Researcher: The target is a HIRAN domain-containing protein from Aeromonas, possibly just one domain of it, and the binder is a nanobody.

Target: MSSLYVIWQDPQPQSRMWIPVAKLEHKDNLFILSYTKGANHKNFSGLPRMQSKDKTYFSEDIFPFLSNRILSSRRPEYHSMLEWTDMNSDDFDLFRFLGVTSGSKTTDNFRVILSPERNGSDIYSFNFFVSGHRYMEPVQDESLMLTPGEKIDYEFERTNSHDSLAVALFHGERKIGYFPKYLNEDIWVLTDILNSERKPLPKITTIKFNADAPEQYKILCEFKSVWPESFKPFSSQDYQPIVSS

Starting design: DVQLVESGGGLVNPGGSLRLSCAASGRTFSDFSMGWFRQAPGKEREFVVAISDAGRTADAVSLEGRFTISRDNAKNTVYLQINSLRPEDTAVYYCASGRGYDILRLGYRSGYDYWGQGTLVTVSS

Predicted starting complex, target first:
């Protein structure tokens, strides 16, 4: 079973918070969508064609509001996206693809997060794109500096005026951007647990530098950590289901 | 042993409405989750709607909310209201019941233990 959370950003306030509103699962050839408690936000009116927040929705195909974030395999841009995400057509996984790209679409306030499963492995791992790289100091021949397997250091930026949970990313002494905002809370919690249990901290390494990609797909990294038994990702109240039977 | 008997099928014009009923016998009806499935000629039986024993509902999104399930525990009956009928809705409609407490399983045929014989709905083209 694979699962994603749908997250939403309120367009009205100046807040930049992403609020989980739904959980999407794929099991036994059906897609299942159910709303989470974050969907009770007063400004959130529900998902297209799924306006009732107390229902569970089933579909044989990926829901339409997500399907347009995926390029057809017949388009040349499809192969570029596979390359940038370090995937190939033989092992393409829709949820992995949506998770690493965040389901990003320039015209709306929805993103998606892959919810990893702890299936007997003690490893918590996922791929992500560095956020905010375009705001960093430009460097000549960056593809020669950010080669596969380069160590990426990170710092918790408590003093960041835009996000007190921000996690800045560094190659050497150079800031290259930020960890994805909507994962920050879990990484703070995970690091806290690992420290208290005296276990190794998470590691971030480069997978690819995509010189020809749009800014949001420039730097692909792997996050990798031991998965302590006490770590439950996505456990805050807004992630909890509205419907429980 | 539970028996389920569907009724209310028939011929309907496009854009019309139809209400199907499913009468249950046997054990206490209120302990069961109830679902509607349909099977068009040459196709697999597919999920339509369901209602849990607690009254929570689940829908097949492709049907665009045109199908509404309800239950009357006093009459041991579940209903399927079908609105804005289309030719592609032509199918045999099956009522199903299971001791379902997990809404996430009600979209699967395996979530149900007992099945009716079905009632045919034909939408003229």
């Amino acid at each position: 079973m694979s699962s994603l959370y749908v997250i939403w950003q309120d367009p009205q306030p100046q807040s930049r918070m992403w609020i989980p509103v739904a959980k999407l699962e794929h099991k036994d050839n059906l897609f299942i969508l159910s709303y989470t408690k974050g969907a009770n936000h007063k400004n959130f009116s529900g998902l297209p064609r799924m306006q009732s927040k107390d229902k569970t929705y089933f579909s044989e195909d990926i829901f339409p509001f997500l399907s347009n974030r995926i390029l057809s395999s017949r388009r040349p841009e499809y192969h570029s996206m596979l390359e940038w995400t370090d995937m190939n057509s033989d092992d393409f996984d829709l949820f992995r693809f949506l998770g690493v790209t965040s389901g990003s679409k320039t015209t709306d306030n929805f993103r998606v997060i892959l919810s990893p499963e702890r299936n007997g492995s003690d490893i918590y791992s996922f791929n992500f794109f560095v956020s905010g790289h375009r705001y960093m100091e430009p460097v000549q021949d960056e593809s020669l500096m950010l080669t596969p397997g380069e160590k990426i250091d990170y710092e918790f930026e408590r003093t960041n005026s835009h996000d007190s949970l921000a996690v800045a990313l560094f190659h050497g002494e150079r800031k290259i951007g930020y960890f994805p905002k909507y994962l920050n809370e879990d990484i703070w919690v995970l690091t806290d647990i690992l420290n208290s249990e005296r276990k190794p901290l998470p590691k971030i390494t480069t997978i690819k530098f995509n010189a020809d990609a749009p800014e949001q797909y420039k730097i692909l990294c792997e996050f990798k950590s031991v998965w302590p038994e006490s770590f439950k990702p996505f456990s805050s109240q807004d992630y909890q289901p509205i419907v429980s039977s | 042993d539970v028996q389920l008997v569907e009724s209310g099928g028939g011929l309907v014009n496009p854009g019309g409405s139809l209400r199907l009923s499913c009468a249950a016998s046997g054990r206490t009806f209120s302990d069961f989750s109830m679902g509607w499935f349909r099977q068009a000629p040459g196709k697999e039986r597919e999920f339509v709607v369901a209602i849990s024993d607690a009254g929570r509902t689940a829908d097949a999104v492709s049907l665009e909310g045109r199908f509404t399930i309800s239950r009357d525990n006093a009459k041991n009956t579940v209903y399927l209201q079908i609105n804005s009928l289309r030719p592609e809705d032509t199918a045999v409609y099956y009522c199903a019941s299971g001791r379902g407490y997990d809404i996430l399983r009600l979209g699967y045929r395996s979530g149900y233990d007992y099945w009716g014989q079905g009632t045919l709905v034909t939408v003229s083209s």

Where is the site?

Modeller: It covers target strands bearing Lys27, Leu30, Ile32 and Thr56 to Phe58, plus loop residues such as Lys55 and Ser245. The nanobody meets it with CDR2, CDR3 and some framework, numbered sequentially rather than by an antibody scheme. All structures and outcomes here are predicted, not measured.

Researcher: Edited residues are always the binder's, and their contacts the target's. Each step builds on the best design so far, the reference. The first takes serine 52 to tyrosine, tyrosine 101 to histidine, isoleucine 103 to valine and tyrosine 108 to methionine. Ser52 has no steady contact, Tyr101 hydrogen-bonds to Ser245, and Ile103 grazes Thr56, Phe58, Val243 and Ser245. Tyr108 bonds to Lys27's backbone and rests against Lys27, Asp28, Leu30, Ile32 and Phe58. How does affinity change?

Modeller: It probably falls sharply, and no reliable pose emerges. Losing Tyr108's ring and hydroxyl is a plausible cause, though the edits cannot be separated.

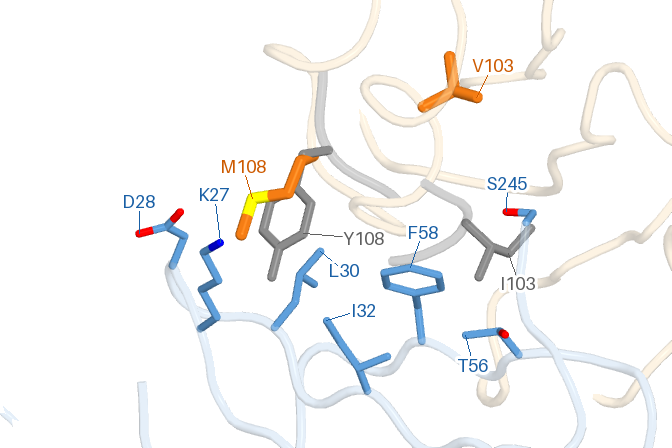
Tyrosine 108 to methionine and isoleucine 103 to valine, overlaid on the reference pose near target Lys27 and Phe58, with old side chains gray, new ones orange and target residues blue. Dashes in these pictures mark polar contacts in a single prediction; the description keeps to bonds found in a majority of the models.

Researcher: Now arginine 56 to leucine, isoleucine 103 to leucine, arginine 105 to histidine and glycine 107 to aspartate. Arg56 leans on Val243, Arg105 lies near the similarly charged Lys27, and Gly107 skims Leu30 and Phe58. True or false: binding strengthens.

Modeller: False; predicted binding gets much weaker, with no dependable placement. Any relief of charge repulsion may be outweighed by putting aspartate beside hydrophobic residues.

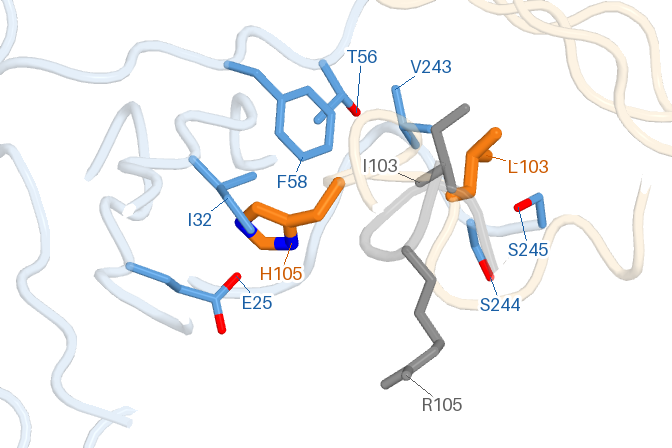
Isoleucine 103 to leucine and arginine 105 to histidine, overlaid near target Thr56, Phe58 and Val243.

Researcher: Take tyrosine 101 to leucine, isoleucine 103 to leucine, leucine 104 to isoleucine and leucine 106 to proline. Leu104 brushes Glu25, Ile32, Thr56 and Phe58, and Leu106 only Phe58. Is stronger binding likely?

Modeller: No, it probably weakens greatly. The pose is uncertain; proline and altered branching could distort CDR3.

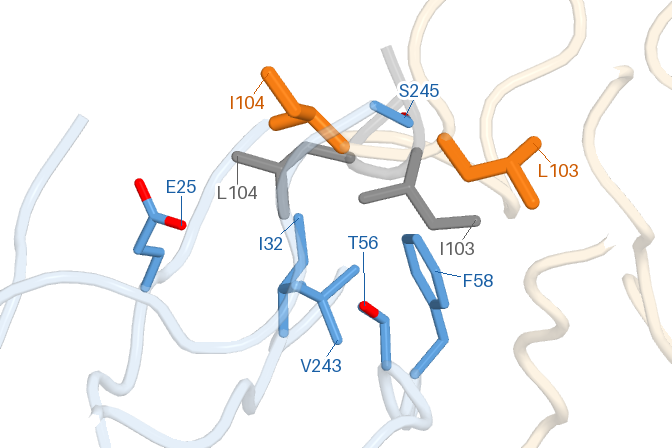
Leucine 104 to isoleucine and isoleucine 103 to leucine, overlaid near target Ile32, Thr56 and Phe58.

Researcher: Do isoleucine 103 to leucine, leucine 106 to alanine, glycine 107 to aspartate and tyrosine 108 to lysine, all facing Phe58, give a stronger partner?

Modeller: No, a far weaker one is predicted, without a settled pose. Two new charges probably suit the Leu30, Ile32 and Phe58 patch poorly.

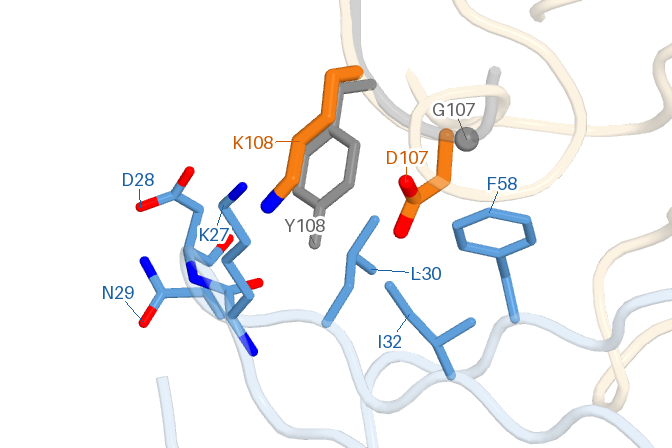
Tyrosine 108 to lysine and glycine 107 to aspartate, overlaid near target Lys27, Leu30 and Phe58.

Researcher: Rate tyrosine 101 to phenylalanine, isoleucine 103 to leucine, leucine 104 to glycine and leucine 106 to phenylalanine, along the stretch touching Ser245 and Phe58: helps, hurts or neutral?

Modeller: Hurts badly, by prediction, and docking becomes unclear. Glycine may loosen the loop, but no single edit can be blamed.

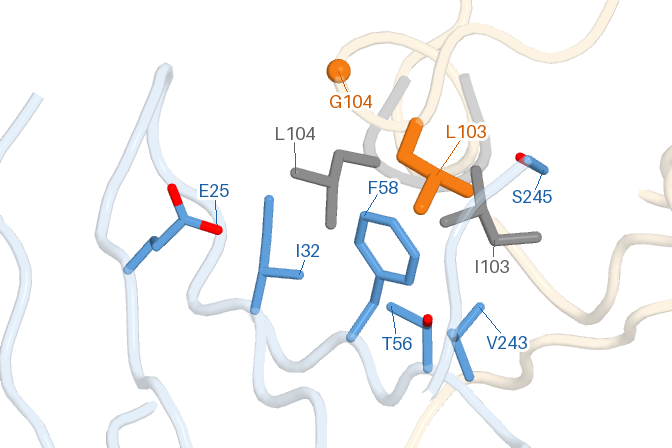
Isoleucine 103 to leucine and leucine 104 to glycine, overlaid near target Ile32, Thr56 and Phe58.

Researcher: Does leucine 106 to valine alone, where the contact with Phe58 is faint, compromise binding?

Modeller: Yes, severely in the model, which finds no trustworthy pose. So light a contact doesn't explain that; leucine may support the loop's shape.

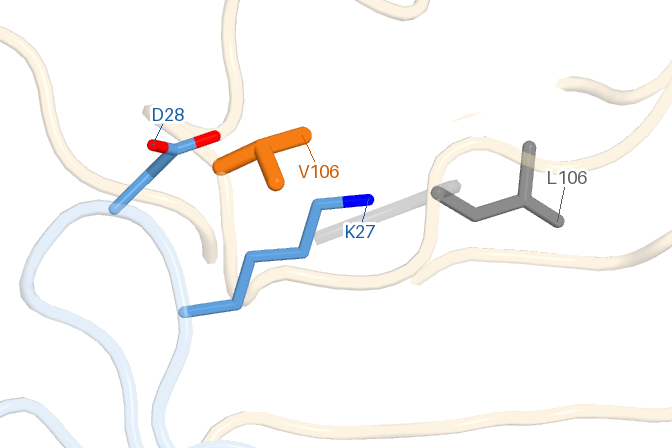
Leucine 106 to valine, overlaid near target Lys27 and Asp28.

Researcher: Gly111 in CDR3 has no regular contact. How does glycine 111 to alanine change affinity?

Modeller: It probably raises it, and this becomes the reference. Ala111 also stays off the target, so contacts offer no explanation. Alanine restricts the backbone more than glycine and might steady the loop.

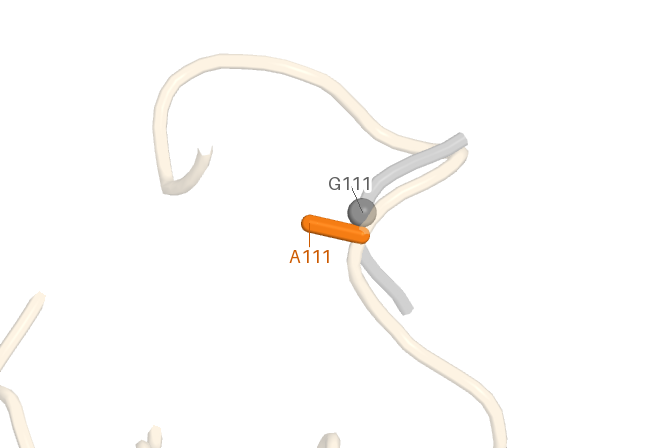
Glycine 111 to alanine, with no target residue close enough to draw.

Researcher: Next come aspartate 59 to tyrosine, aspartate 102 to serine, leucine 106 to tyrosine and tyrosine 108 to glutamate. Asp59 forms a salt bridge with Lys55, rests against Lys55 and Tyr57, and pairs its backbone with Thr56 and Phe58. Asp102 sits against Ser245. True or false: binding strengthens.

Modeller: False; expected binding drops steeply, with no credible pose. Giving up both the salt bridge and Tyr108's ring probably costs too much.

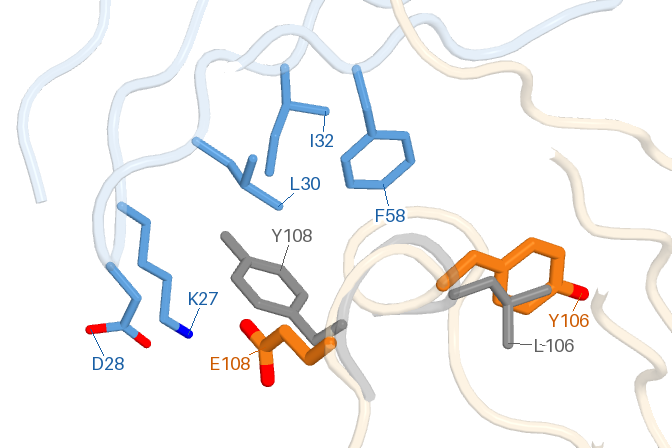
Tyrosine 108 to glutamate and leucine 106 to tyrosine, overlaid near target Asp28, Leu30 and Phe58.

Researcher: Leu104 now also brushes Ser34, besides Glu25, Ile32, Thr56 and Phe58. Is leucine 104 to isoleucine alone likely to strengthen binding?

Modeller: No, it probably weakens it greatly, leaving the pose in doubt. These residues are isomers, so branching next to the backbone may be the trouble.

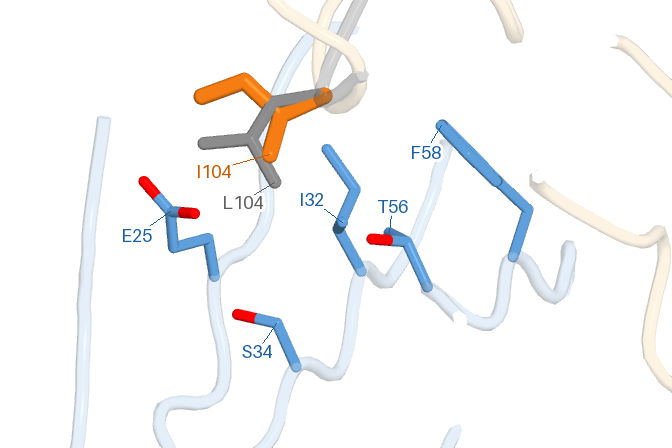
Leucine 104 to isoleucine beside target Glu25, Ile32, Ser34, Thr56 and Phe58.

Researcher: In this reference Tyr101 only grazes Ser245. Does tyrosine 101 to serine give a stronger partner?

Modeller: Yes, a stronger one is predicted, and it becomes the reference, keeping Ala111. Ser101 makes no lasting contact. The ring seems dispensable, but the contacts don't explain the gain.

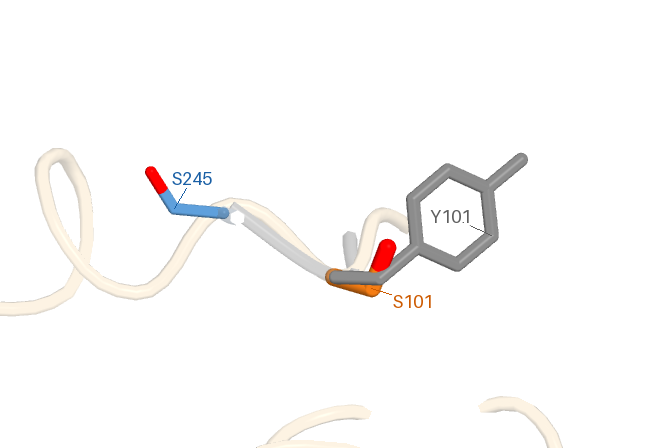
Tyrosine 101 to serine near target Ser245.

Researcher: Rate glycine 107 to valine, where the binder skims Leu30 and Phe58.

Modeller: It is predicted to hurt badly, with no reliable placement. Valine suits hydrophobic neighbours chemically, but there may be no room.

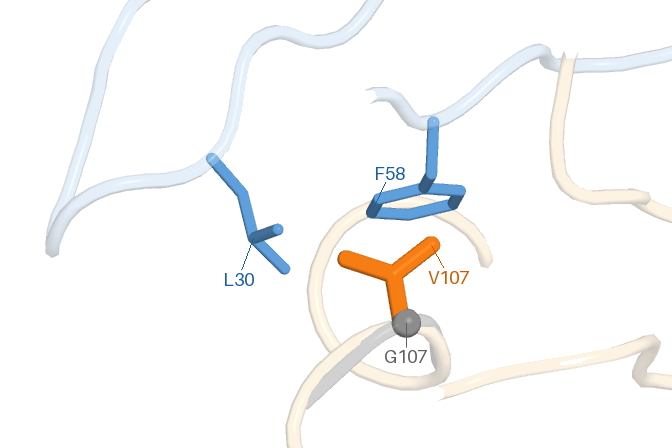
Glycine 107 to valine, overlaid near target Leu30 and Phe58.

Researcher: Does glycine 107 to alanine, facing the same pair, compromise binding?

Modeller: Yes, heavily in the prediction, and the pose is again unsure. Even a methyl group seems too much, or the loop needs backbone angles that favor glycine.

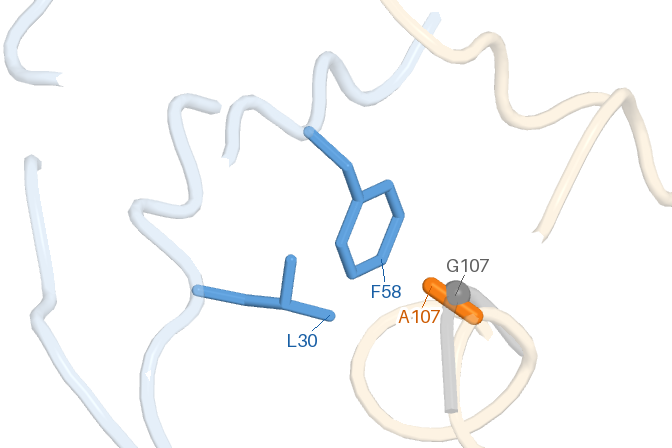
Glycine 107 to alanine beside target Leu30 and Phe58.

Researcher: How does glycine 107 to proline, at that same spot, change affinity?

Modeller: It probably lowers it sharply, with no convincing pose. Proline adds bulk and locks the backbone, which fits either explanation.

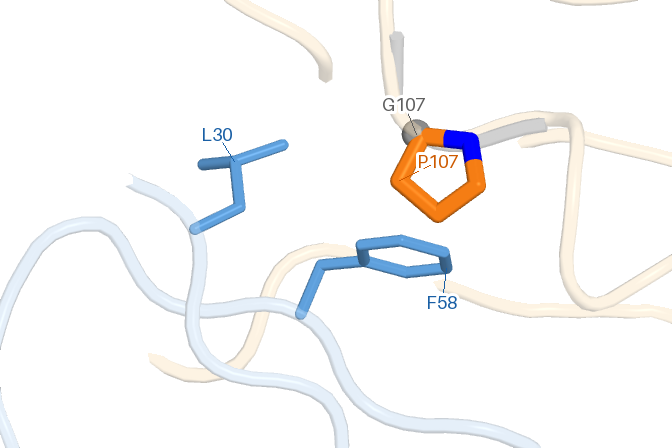
Glycine 107 to proline, overlaid near target Leu30 and Phe58.

Researcher: Consider aspartate 59 to leucine, isoleucine 103 to valine, glycine 107 to leucine and tyrosine 108 to arginine. Asp59 holds Lys55, and the other three meet Phe58. True or false: binding strengthens.

Modeller: False; modelled binding gets much weaker. Leu59 keeps the backbone bonds but loses the salt bridge, Val103 just grazes Thr56, and Arg108 rests only on Asp28. The binder's Leu107 and Ala60 press against Phe58, and its Glu64 picks up Lys55 and Tyr57. Its Ala58 leaves Thr56 and Phe58, while its Glu46 moves away from the target's Glu60. The gains apparently cannot replace the lost contacts.

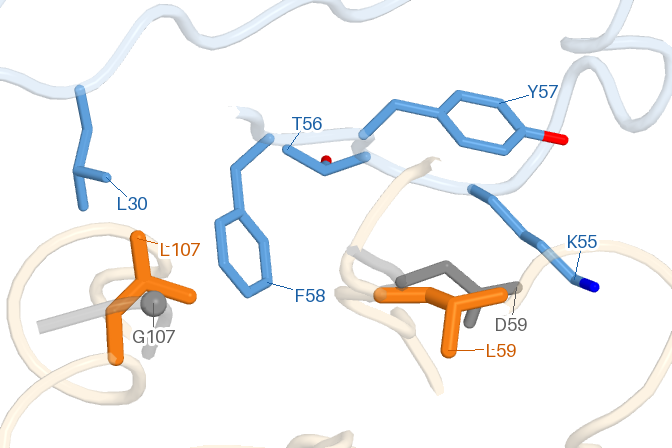
Aspartate 59 to leucine and glycine 107 to leucine beside target Leu30, Lys55 and Phe58.

Researcher: The reference's Ala58 nestles against Thr56 and Phe58. Is alanine 58 to histidine likely to strengthen binding?

Modeller: No, it probably weakens it greatly, and no firm pose results. A ring may push apart the paired backbones.

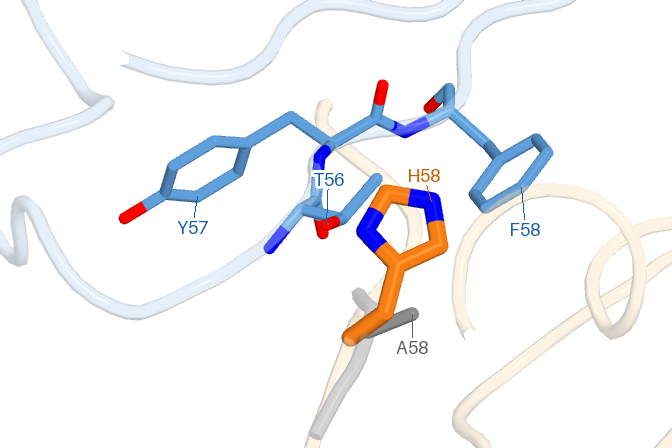
Alanine 58 to histidine, overlaid near target Thr56, Tyr57 and Phe58.

Researcher: The binder's Thr57 shares a backbone hydrogen bond with Thr56. Does threonine 57 to phenylalanine give a stronger partner?

Modeller: No, a far weaker one is expected, with docking unresolved. The ring may be too large, or threonine's strand-favoring branch may be missed.

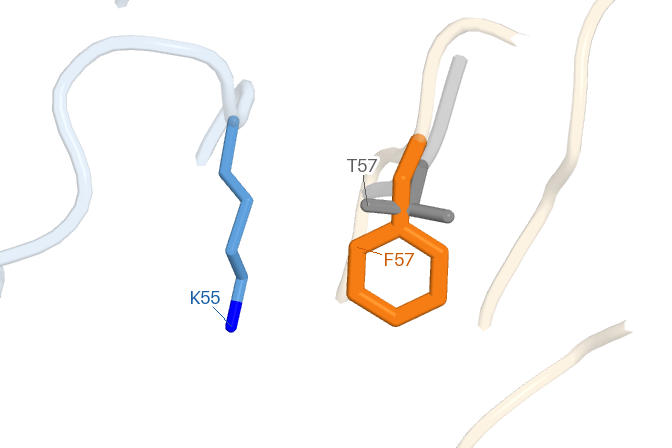
Threonine 57 to phenylalanine beside target Lys55.

Researcher: Rate arginine 56 to serine, threonine 57 to isoleucine, aspartate 59 to glutamate and glycine 98 to valine. The first three touch Val243, Thr56 and the Lys55 to Phe58 stretch respectively; Gly98 has no steady contact.

Modeller: Helps, by prediction, making this the reference. Ile57 keeps the backbone bond and adds packing against Lys55, perhaps because it is branched like threonine but more hydrophobic. Glu59 retains the salt bridge, backbone bonds and Tyr57 contact. Ser56 only brushes Val243, Val98 stays clear, and the binder's Val61 loses contact with the target's Ser59. No edit can take sole credit.

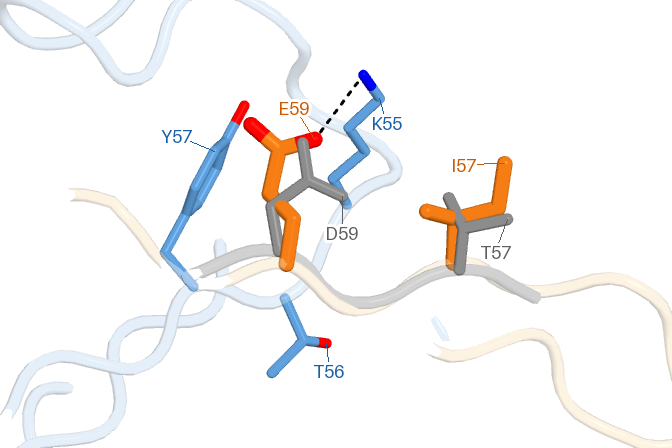
Aspartate 59 to glutamate and threonine 57 to isoleucine beside target Lys55, Thr56 and Tyr57.

Researcher: Which design is best overall?

Modeller: That last one, carrying Ser56, Ile57, Glu59, Val98, Ser101 and Ala111. It is predicted to bind far better than the start, with a confidently modelled interface.

Final design: DVQLVESGGGLVNPGGSLRLSCAASGRTFSDFSMGWFRQAPGKEREFVVAISDAGSIAEAVSLEGRFTISRDNAKNTVYLQINSLRPEDTAVYYCASVRGSDILRLGYRSAYDYWGQGTLVTVSS

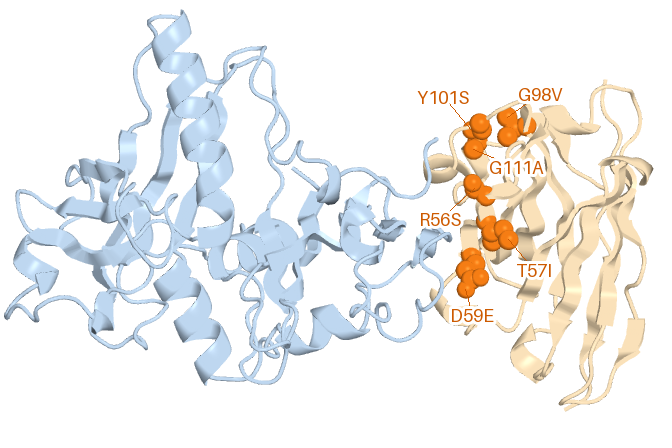
The final complex, with the target pale blue, the binder pale orange and side chains changed from the start as orange spheres.

Researcher: What does this target want from a binder?

Modeller: The predictions favor backbone pairing of binder positions 57, 59 and 61 with the target's Thr56 and Phe58. That stretch suits a branched residue at 57, a small one at 58, an acid at 59 for Lys55, and valine at 61 against Met50, Tyr57 and Phe63. The binder's Phe47 and Tyr108 cover the target's Phe58, with Tyr108 also reaching Leu30, Ile32 and Lys27's backbone, though it is never edited alone.

In CDR3 they favor keeping Leu104, Leu106 and Gly107, with serine at 101 and alanine at 111. Avoid rings at 57 or 58, branching next to the backbone at 104 or 106, and any side chain at 107, however light the existing contacts look.